A surface where lysine and arginine side chains surround exposed methionines poses a mixed chemical problem, since a binder has to accommodate both positive charge and nonpolar groups within a small area. The target here, a thioredoxin family protein from Actinomycetota, offers such a site. All structures and binding effects below are predictions from modelled interfaces, not measurements.

Target sequence: MHEVTKDNFRELVSEGTTLVDMWGPDCTTCLALMPDVERIAEEKQDVKVVTLEAPKARRLCMELKVMGLPAFLLFRDGEEVSRLAGPSLSAPALQEWLDENLKEVS

Starting minibinder, 75 residues: NVDLKNMSDKELEREAEDRMNENFPDFLEKFFGKYGGKPPPGDYEGLSPEMFEKMKAMFEKDFQKMLEMLKKMRQ

The predicted pose of the binder on its target:
């Protein structure tokens, strides 16, 4: 899993499919989901998984309209195509959402 | 410590944002003092879209003030 910053975010999401895990050290749900995010990153070769520490990138979060944590954003070729956010996200909900959004689109 | 005289405009933008981020608890206290409510103990969970837009506008305004201050200090 690769941590991104405000400075390289736009480049890293610009090509292909990217799952952005937005997290913070005071977000216990974010931390509890991290093992599942790591598993997803190891298992899914067709999606790049990156992490972004939201408290260190507040202007980017405001630009992206991330109003709270946890939040997961899915990008395709630099364009956000879906997000999953909320205070009580579970690993099954994350997996289900991701699987639905990774179904073939053409 | 940071040496401002050798920074490009982009480096000053990064420095301004870093200072805003380090002072974010103070920013939140100012924001909620002005618009009411209570800062959450962690991240800003549950902020309404209306309050989020007000916070975004105030943060950007404070960022631009910080950036202008840093540009003057560089001279």
């Amino acid at each position: 899993m690769h941590e991104v910053t405000k400075d390289n975010f736009r480049e890293l999401v610009s090509e292909g499919t990217t799952l952005v895990d937005m997290w913070g050290p005071d977000c216990t749900t974010c931390l509890a989901l991290m093992p599942d995010v790591e598993r997803i990153a190891e298992e899914k070769q067709d999606v790049k998984v990156v992490t972004l520490e939201a408290p260190k990138a507040r202007r980017l979060c405001m630009e992206l309209k991330v109003m709270g944590l946890p939040a997961f954003l899915l990008f395709r070729d630099g364009e956000e195509v879906s997000r999953l956010a909320g205070p009580s996200l579970s690993a099954p909900a994350l997996q289900e959402w991701l699987d639905e959004n990774l179904k073939e689109v053409s | 410590n940071v040496d401002l005289k050798n920074m490009s405009d982009k480096e000053l933008e990064r420095e301004a944002e870093d200072r805003m981020n380090e002072n974010f608890p103070d920013f939140l206290e100012k924001f909620f003092g002005k618009y009411g409510g209570k800062p959450p103990p962690g991240d800003y969970e549950g902020l309404s879209p209306e309050m989020f837009e007000k916070m975004k506008a105030m943060f950007e305004k404070d960022f631009q003030k910080m950036l202008e201050m840093l540009k003057k200090m560089r001279q």

The binder meets the target with two helices and the loop between them. Each design adds one mutation to the reference, the best binder so far, which is initially the starting sequence.

The first design has arginine in place of Glu53, a helix 2 residue that only grazes target Lys65. Predicted binding is preserved. The arginine finds no stable partner, and changes elsewhere may offset each other: binder Asp43 pairs with target Arg58, while binder Glu17 releases target Lys6. The reference stands.

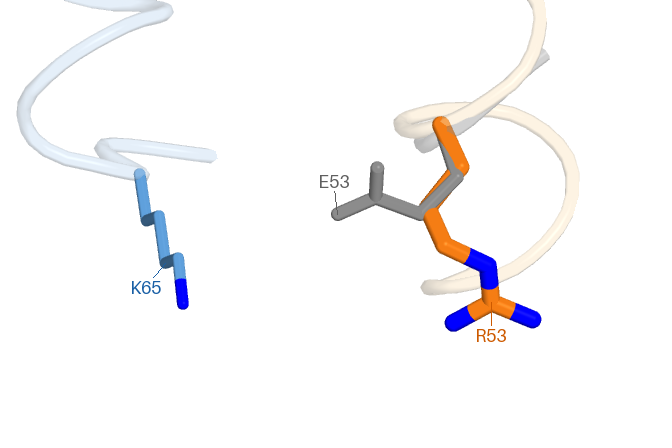
Arginine in place of Glu53 near target Lys65, with the old side chain gray, the new one orange and target residues blue. Dashes in these pictures mark polar contacts in a single prediction; the text goes by what most predictions agree on, which may be fewer bonds.

Next comes leucine in place of Glu17, which from helix 1 lies against target Lys6 and Arg59 and forms a salt bridge with the lysine. This reduces predicted binding and is dropped. No reliable pose emerges, probably because leucine cannot complement these positive charges.

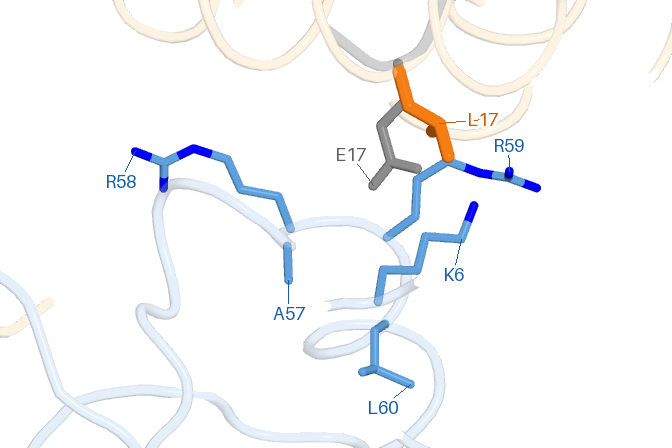
Leucine in place of Glu17, overlaid on the reference pose, with target Lys6, Arg58 and Arg59.

In helix 2, Met55 rests on target Met62. Phenylalanine in place of Met55 is expected to leave affinity intact. The ring makes the same contact, so either nonpolar group seems to serve, and methionine stays.

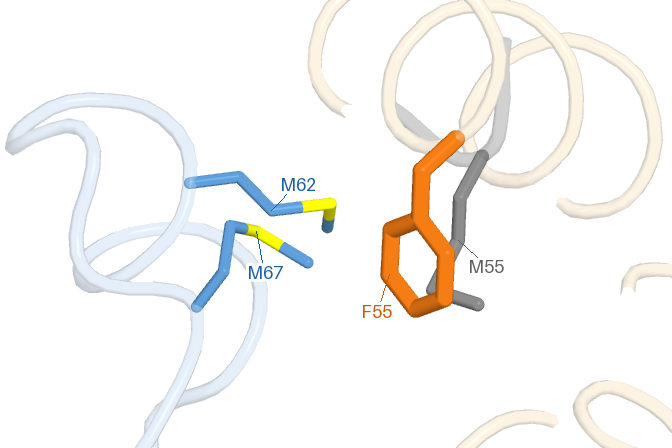
Phenylalanine in place of Met55, with target Met62 and Met67.

Another design puts lysine in place of Glu29, a helix 1 residue with no lasting target contact. Modelled binding stays level. The lysine has no partner either, which likely makes the charge reversal harmless, and the reference is unchanged.

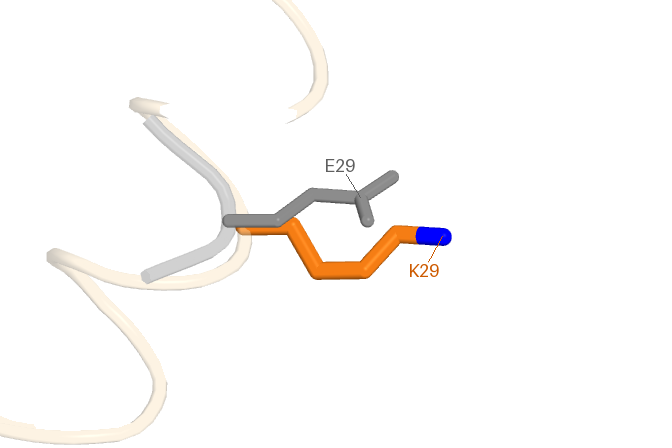
Lysine in place of Glu29, with no target residue near enough to draw.

Phe52, in helix 2, lies against target Met62, Lys65 and Met67. The prediction for valine in place of Phe52 is a loss, so phenylalanine remains. The model finds no dependable pose, and valine is presumably too short to span both methionines.

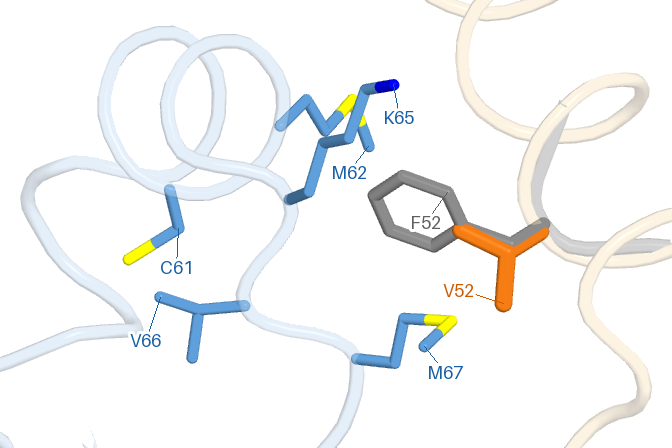
Valine in place of Phe52, overlaid on the reference pose, with target Met62, Lys65 and Met67.

Phe24, in helix 1, contacts target Arg58 and Met62. Glutamine in place of Phe24 is predicted to disfavor binding and is not kept. The pose becomes uncertain, perhaps because a flexible amide cannot replace a flat ring against arginine and methionine.

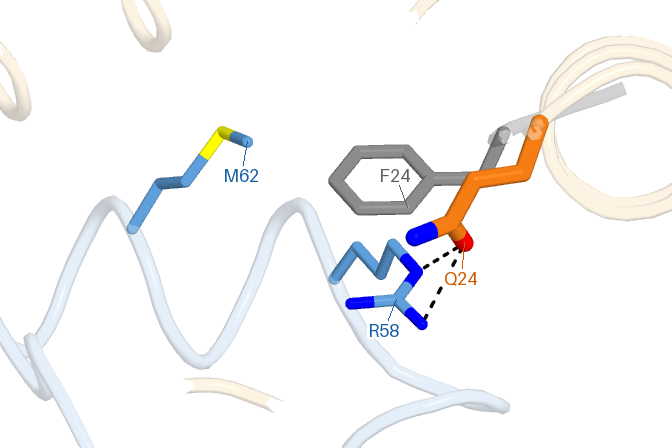
Glutamine in place of Phe24, with target Arg58 and Met62.

Tryptophan in place of Phe52 changes the ring that touches target Met62, Lys65 and Met67. Computed binding is preserved. The indole keeps both methionines and exchanges Lys65 for Val66, suggesting that a large aromatic of either kind covers this patch. The reference keeps phenylalanine.

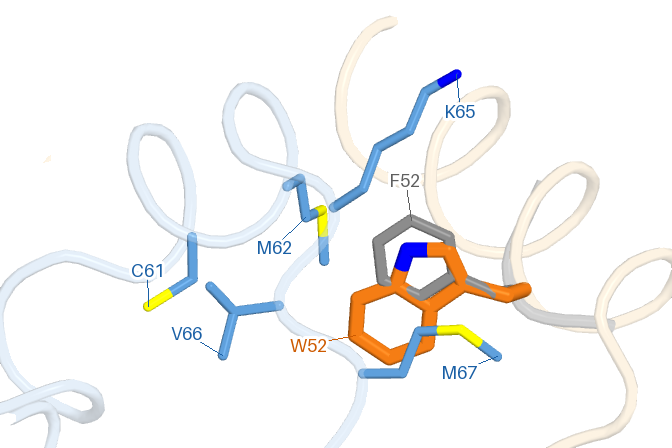
Tryptophan in place of Phe52, with target Met62, Lys65, Val66 and Met67.

In the binder's loop, Glu45 just brushes target Met67 and Gly68. Phenylalanine in place of Glu45 boosts predicted binding, and this design becomes the reference. The ring settles against both residues, and binder Asn21 picks up packing with target Lys56. A nonpolar face probably suits this uncharged stretch better than a carboxylate.

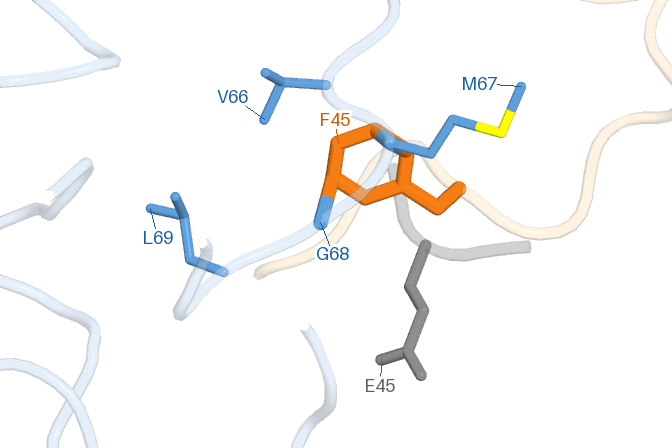
Phenylalanine in place of Glu45, with the old binder overlaid on the new pose and target Val66 through Leu69 drawn.

Binder Phe59, in helix 2, sits against target Arg58, Arg59 and Met62. Aspartate in place of Phe59 is expected to lower affinity sharply and is discarded. No convincing pose is found. Although the arginines are positive, this position apparently needs bulk against their side chains and the methionine.

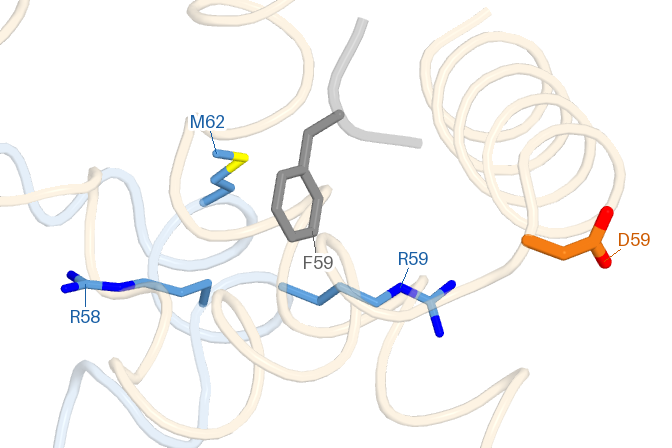
Aspartate in place of Phe59, overlaid on the reference pose, with target Arg58, Arg59 and Met62.

With glutamate in place of Phe24, the ring on target Arg58 and Met62, predicted binding falls. Glutamate forms a salt bridge with Arg58 but gives up Met62, and binder Asn21 stops packing against Arg58. The ion pair seems not to repay the lost packing, so phenylalanine stays.

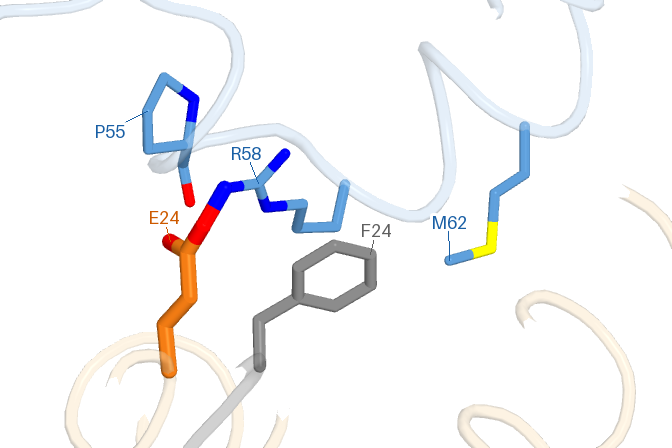
Glutamate in place of Phe24, with target Pro55, Arg58 and Met62.

In the current reference, Glu17 forms salt bridges with both target Lys6 and Arg59. The prediction for arginine in place of Glu17 is a large loss, and the mutation is dropped. There is no reliable pose, consistent with repulsion between like charges.

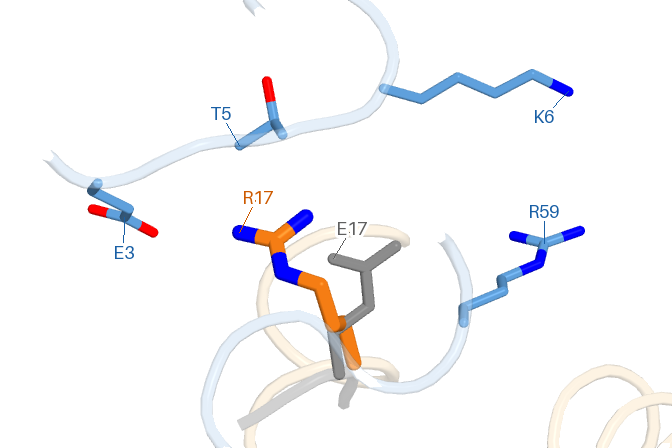
Arginine in place of Glu17, with target Glu3, Thr5, Lys6 and Arg59.

The next design has leucine in place of Phe59, whose ring touches target Arg58, Arg59 and Met62. It disfavors binding in the model and is set aside. Leucine retains Arg58 and Met62 but loses Arg59, which binder Met20 now touches. Nonpolar character seems to do part of the job, with the broader ring needed for the rest.

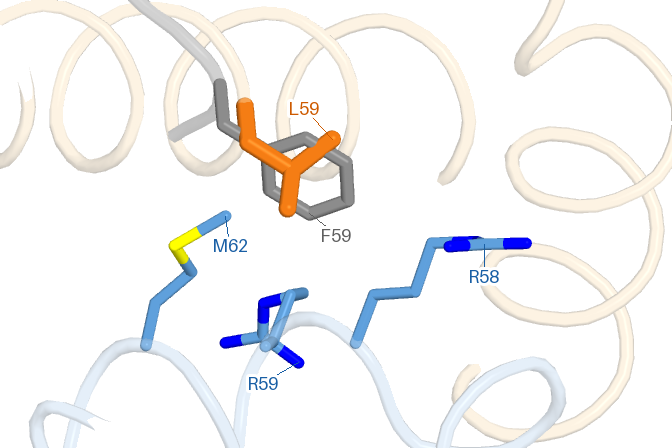
Leucine in place of Phe59, with target Arg58, Arg59 and Met62.

Tyrosine in place of Phe24 adds a hydroxyl to the ring on target Arg58 and Met62. Predicted binding is preserved, and the reference stands. Tyrosine keeps Arg58 but not Met62, while binder Glu17 and Asn21 gain hydrogen bonds. An aromatic face against the arginine may be what matters most here.

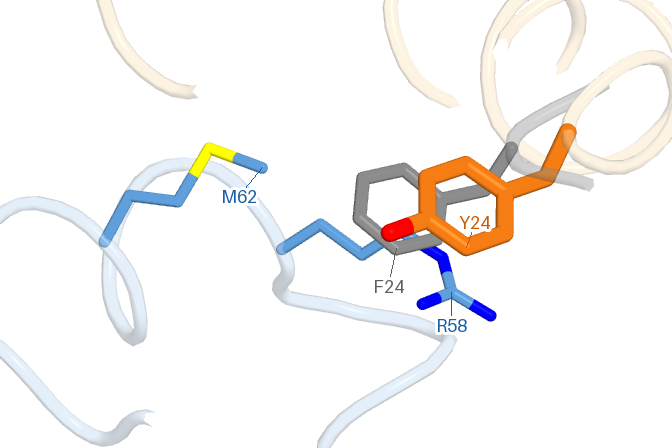
Tyrosine in place of Phe24, with target Arg58 and Met62.

Binder Glu60, in helix 2, forms a salt bridge with target Arg59. Glutamine in place of Glu60 reduces modelled binding and is not adopted. The amide holds no steady contact despite its similar size, which points to the charge as the useful feature.

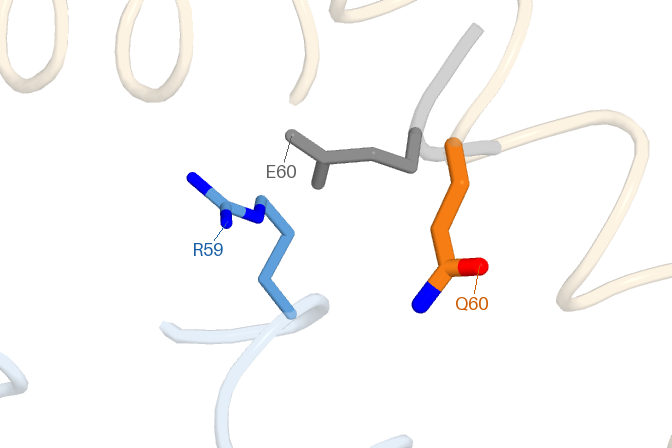
Glutamine in place of Glu60, with target Arg59.

Aspartate in place of Glu17 shortens the side chain that pairs with target Lys6 and Arg59. It is expected to raise affinity, and the design becomes the reference. Aspartate keeps the Lys6 salt bridge and packs against that lysine, giving up Arg59, while binder Asp18 also pairs with Lys6. Position 17 appears to need an acid, and the shorter one may fit the lysine better.

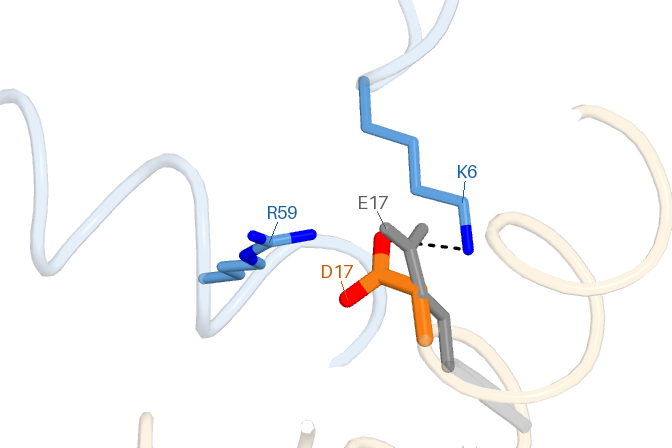
Aspartate in place of Glu17, with target Lys6 and Arg59.

Leu47, in the binder's loop, makes only glancing contact with target Met67. With arginine in place of Leu47, predicted binding falls, so leucine stays. The arginine has no lasting partner and binder Asn21 loses target Pro55, but these small changes do not clearly explain the result.

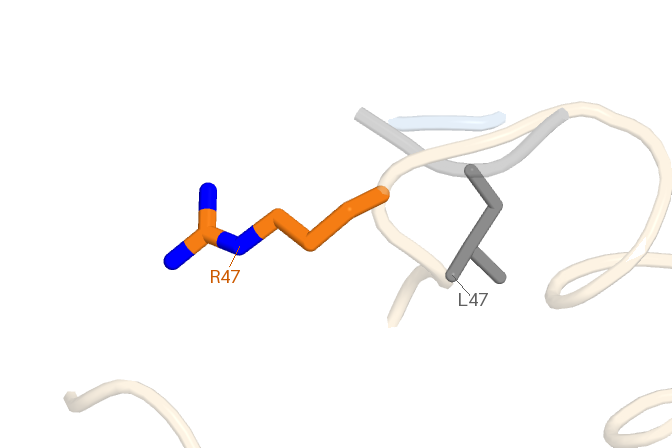
Arginine in place of Leu47, with no target residue near enough to draw.

Asn21, in helix 1, touches target Pro55, Lys56 and Arg58 and hydrogen bonds to the backbone of the latter two. The prediction for aspartate in place of Asn21 is a gain, making this the new reference. Aspartate keeps its packing on Lys56 and Arg58 and the Arg58 backbone bond, and adds a salt bridge with target Lys6. That pairing likely outweighs the lost contacts and the approach of binder Arg14 to the same lysine.

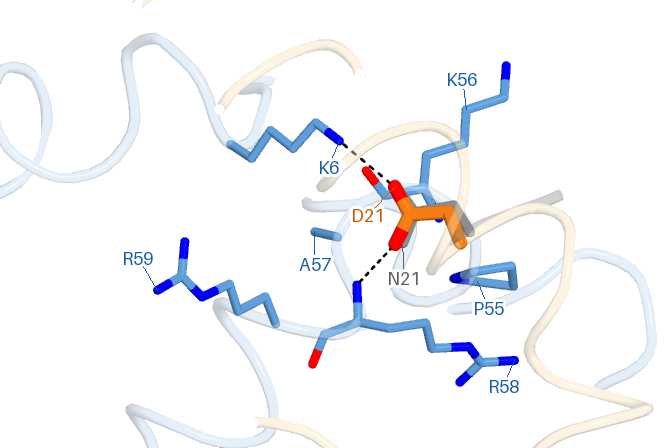
Aspartate in place of Asn21, with target Lys6 and Pro55 through Arg59.

Binder Phe63, in helix 2, leans on target Arg59. Glutamate in place of Phe63 is predicted to disfavor binding and is dropped. It forms a salt bridge with Arg59, but binder Asp17 loses that arginine, and binder Asp43 and Tyr44 lose target Leu69 and Gly86, respectively. The ring may help seat the wider interface.

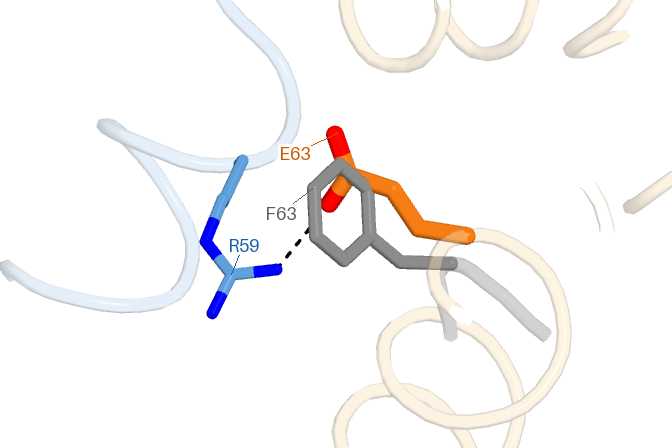
Glutamate in place of Phe63, with target Arg59.

With leucine in place of Phe24, the ring against target Arg58 and Met62, predicted binding is severely impaired and the reference stands. No dependable pose remains. Only tyrosine has matched phenylalanine here, suggesting that a flat aromatic face matters more than hydrophobicity, though the contacts do not explain why leucine fares worse than the polar replacements.

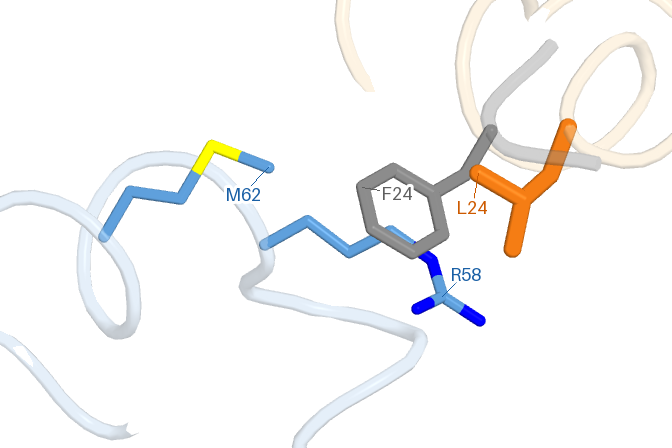
Leucine in place of Phe24, with target Arg58 and Met62.

The best design overall carries phenylalanine in place of Glu45, aspartate in place of Glu17 and aspartate in place of Asn21. It is predicted to bind far better than the start, with a confidently modelled interface.

Final sequence: NVDLKNMSDKELEREADDRMDENFPDFLEKFFGKYGGKPPPGDYFGLSPEMFEKMKAMFEKDFQKMLEMLKKMRQ

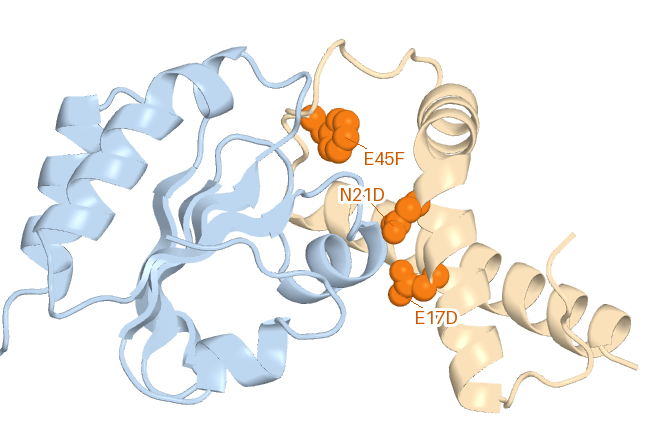
The final complex, with the target pale blue, the binder pale orange and side chains that differ from the start as orange spheres.

The predictions favor acids around target Lys6: aspartates at binder positions 17 and 21, joined by Asp18. Around target Arg58, Arg59, Met62 and Met67 they favor aromatic rings, with phenylalanine or tyrosine at binder position 24, phenylalanine or tryptophan at 52, and phenylalanine at 59 and 63. Binder Glu60 supplies a useful charge for target Arg59, and position 55 accepts methionine or phenylalanine. In the binder's loop, phenylalanine is preferred over glutamate at 45, although in the final model its contact is a backbone hydrogen bond with target Met67.

The models argue against leucine or arginine at binder position 17, arginine at 47, a neutral amide at 60, and smaller aliphatic side chains at 24, 52 or 59. They also disfavor trading the rings at 24, 59 or 63 for acids, even where a salt bridge with a target arginine results.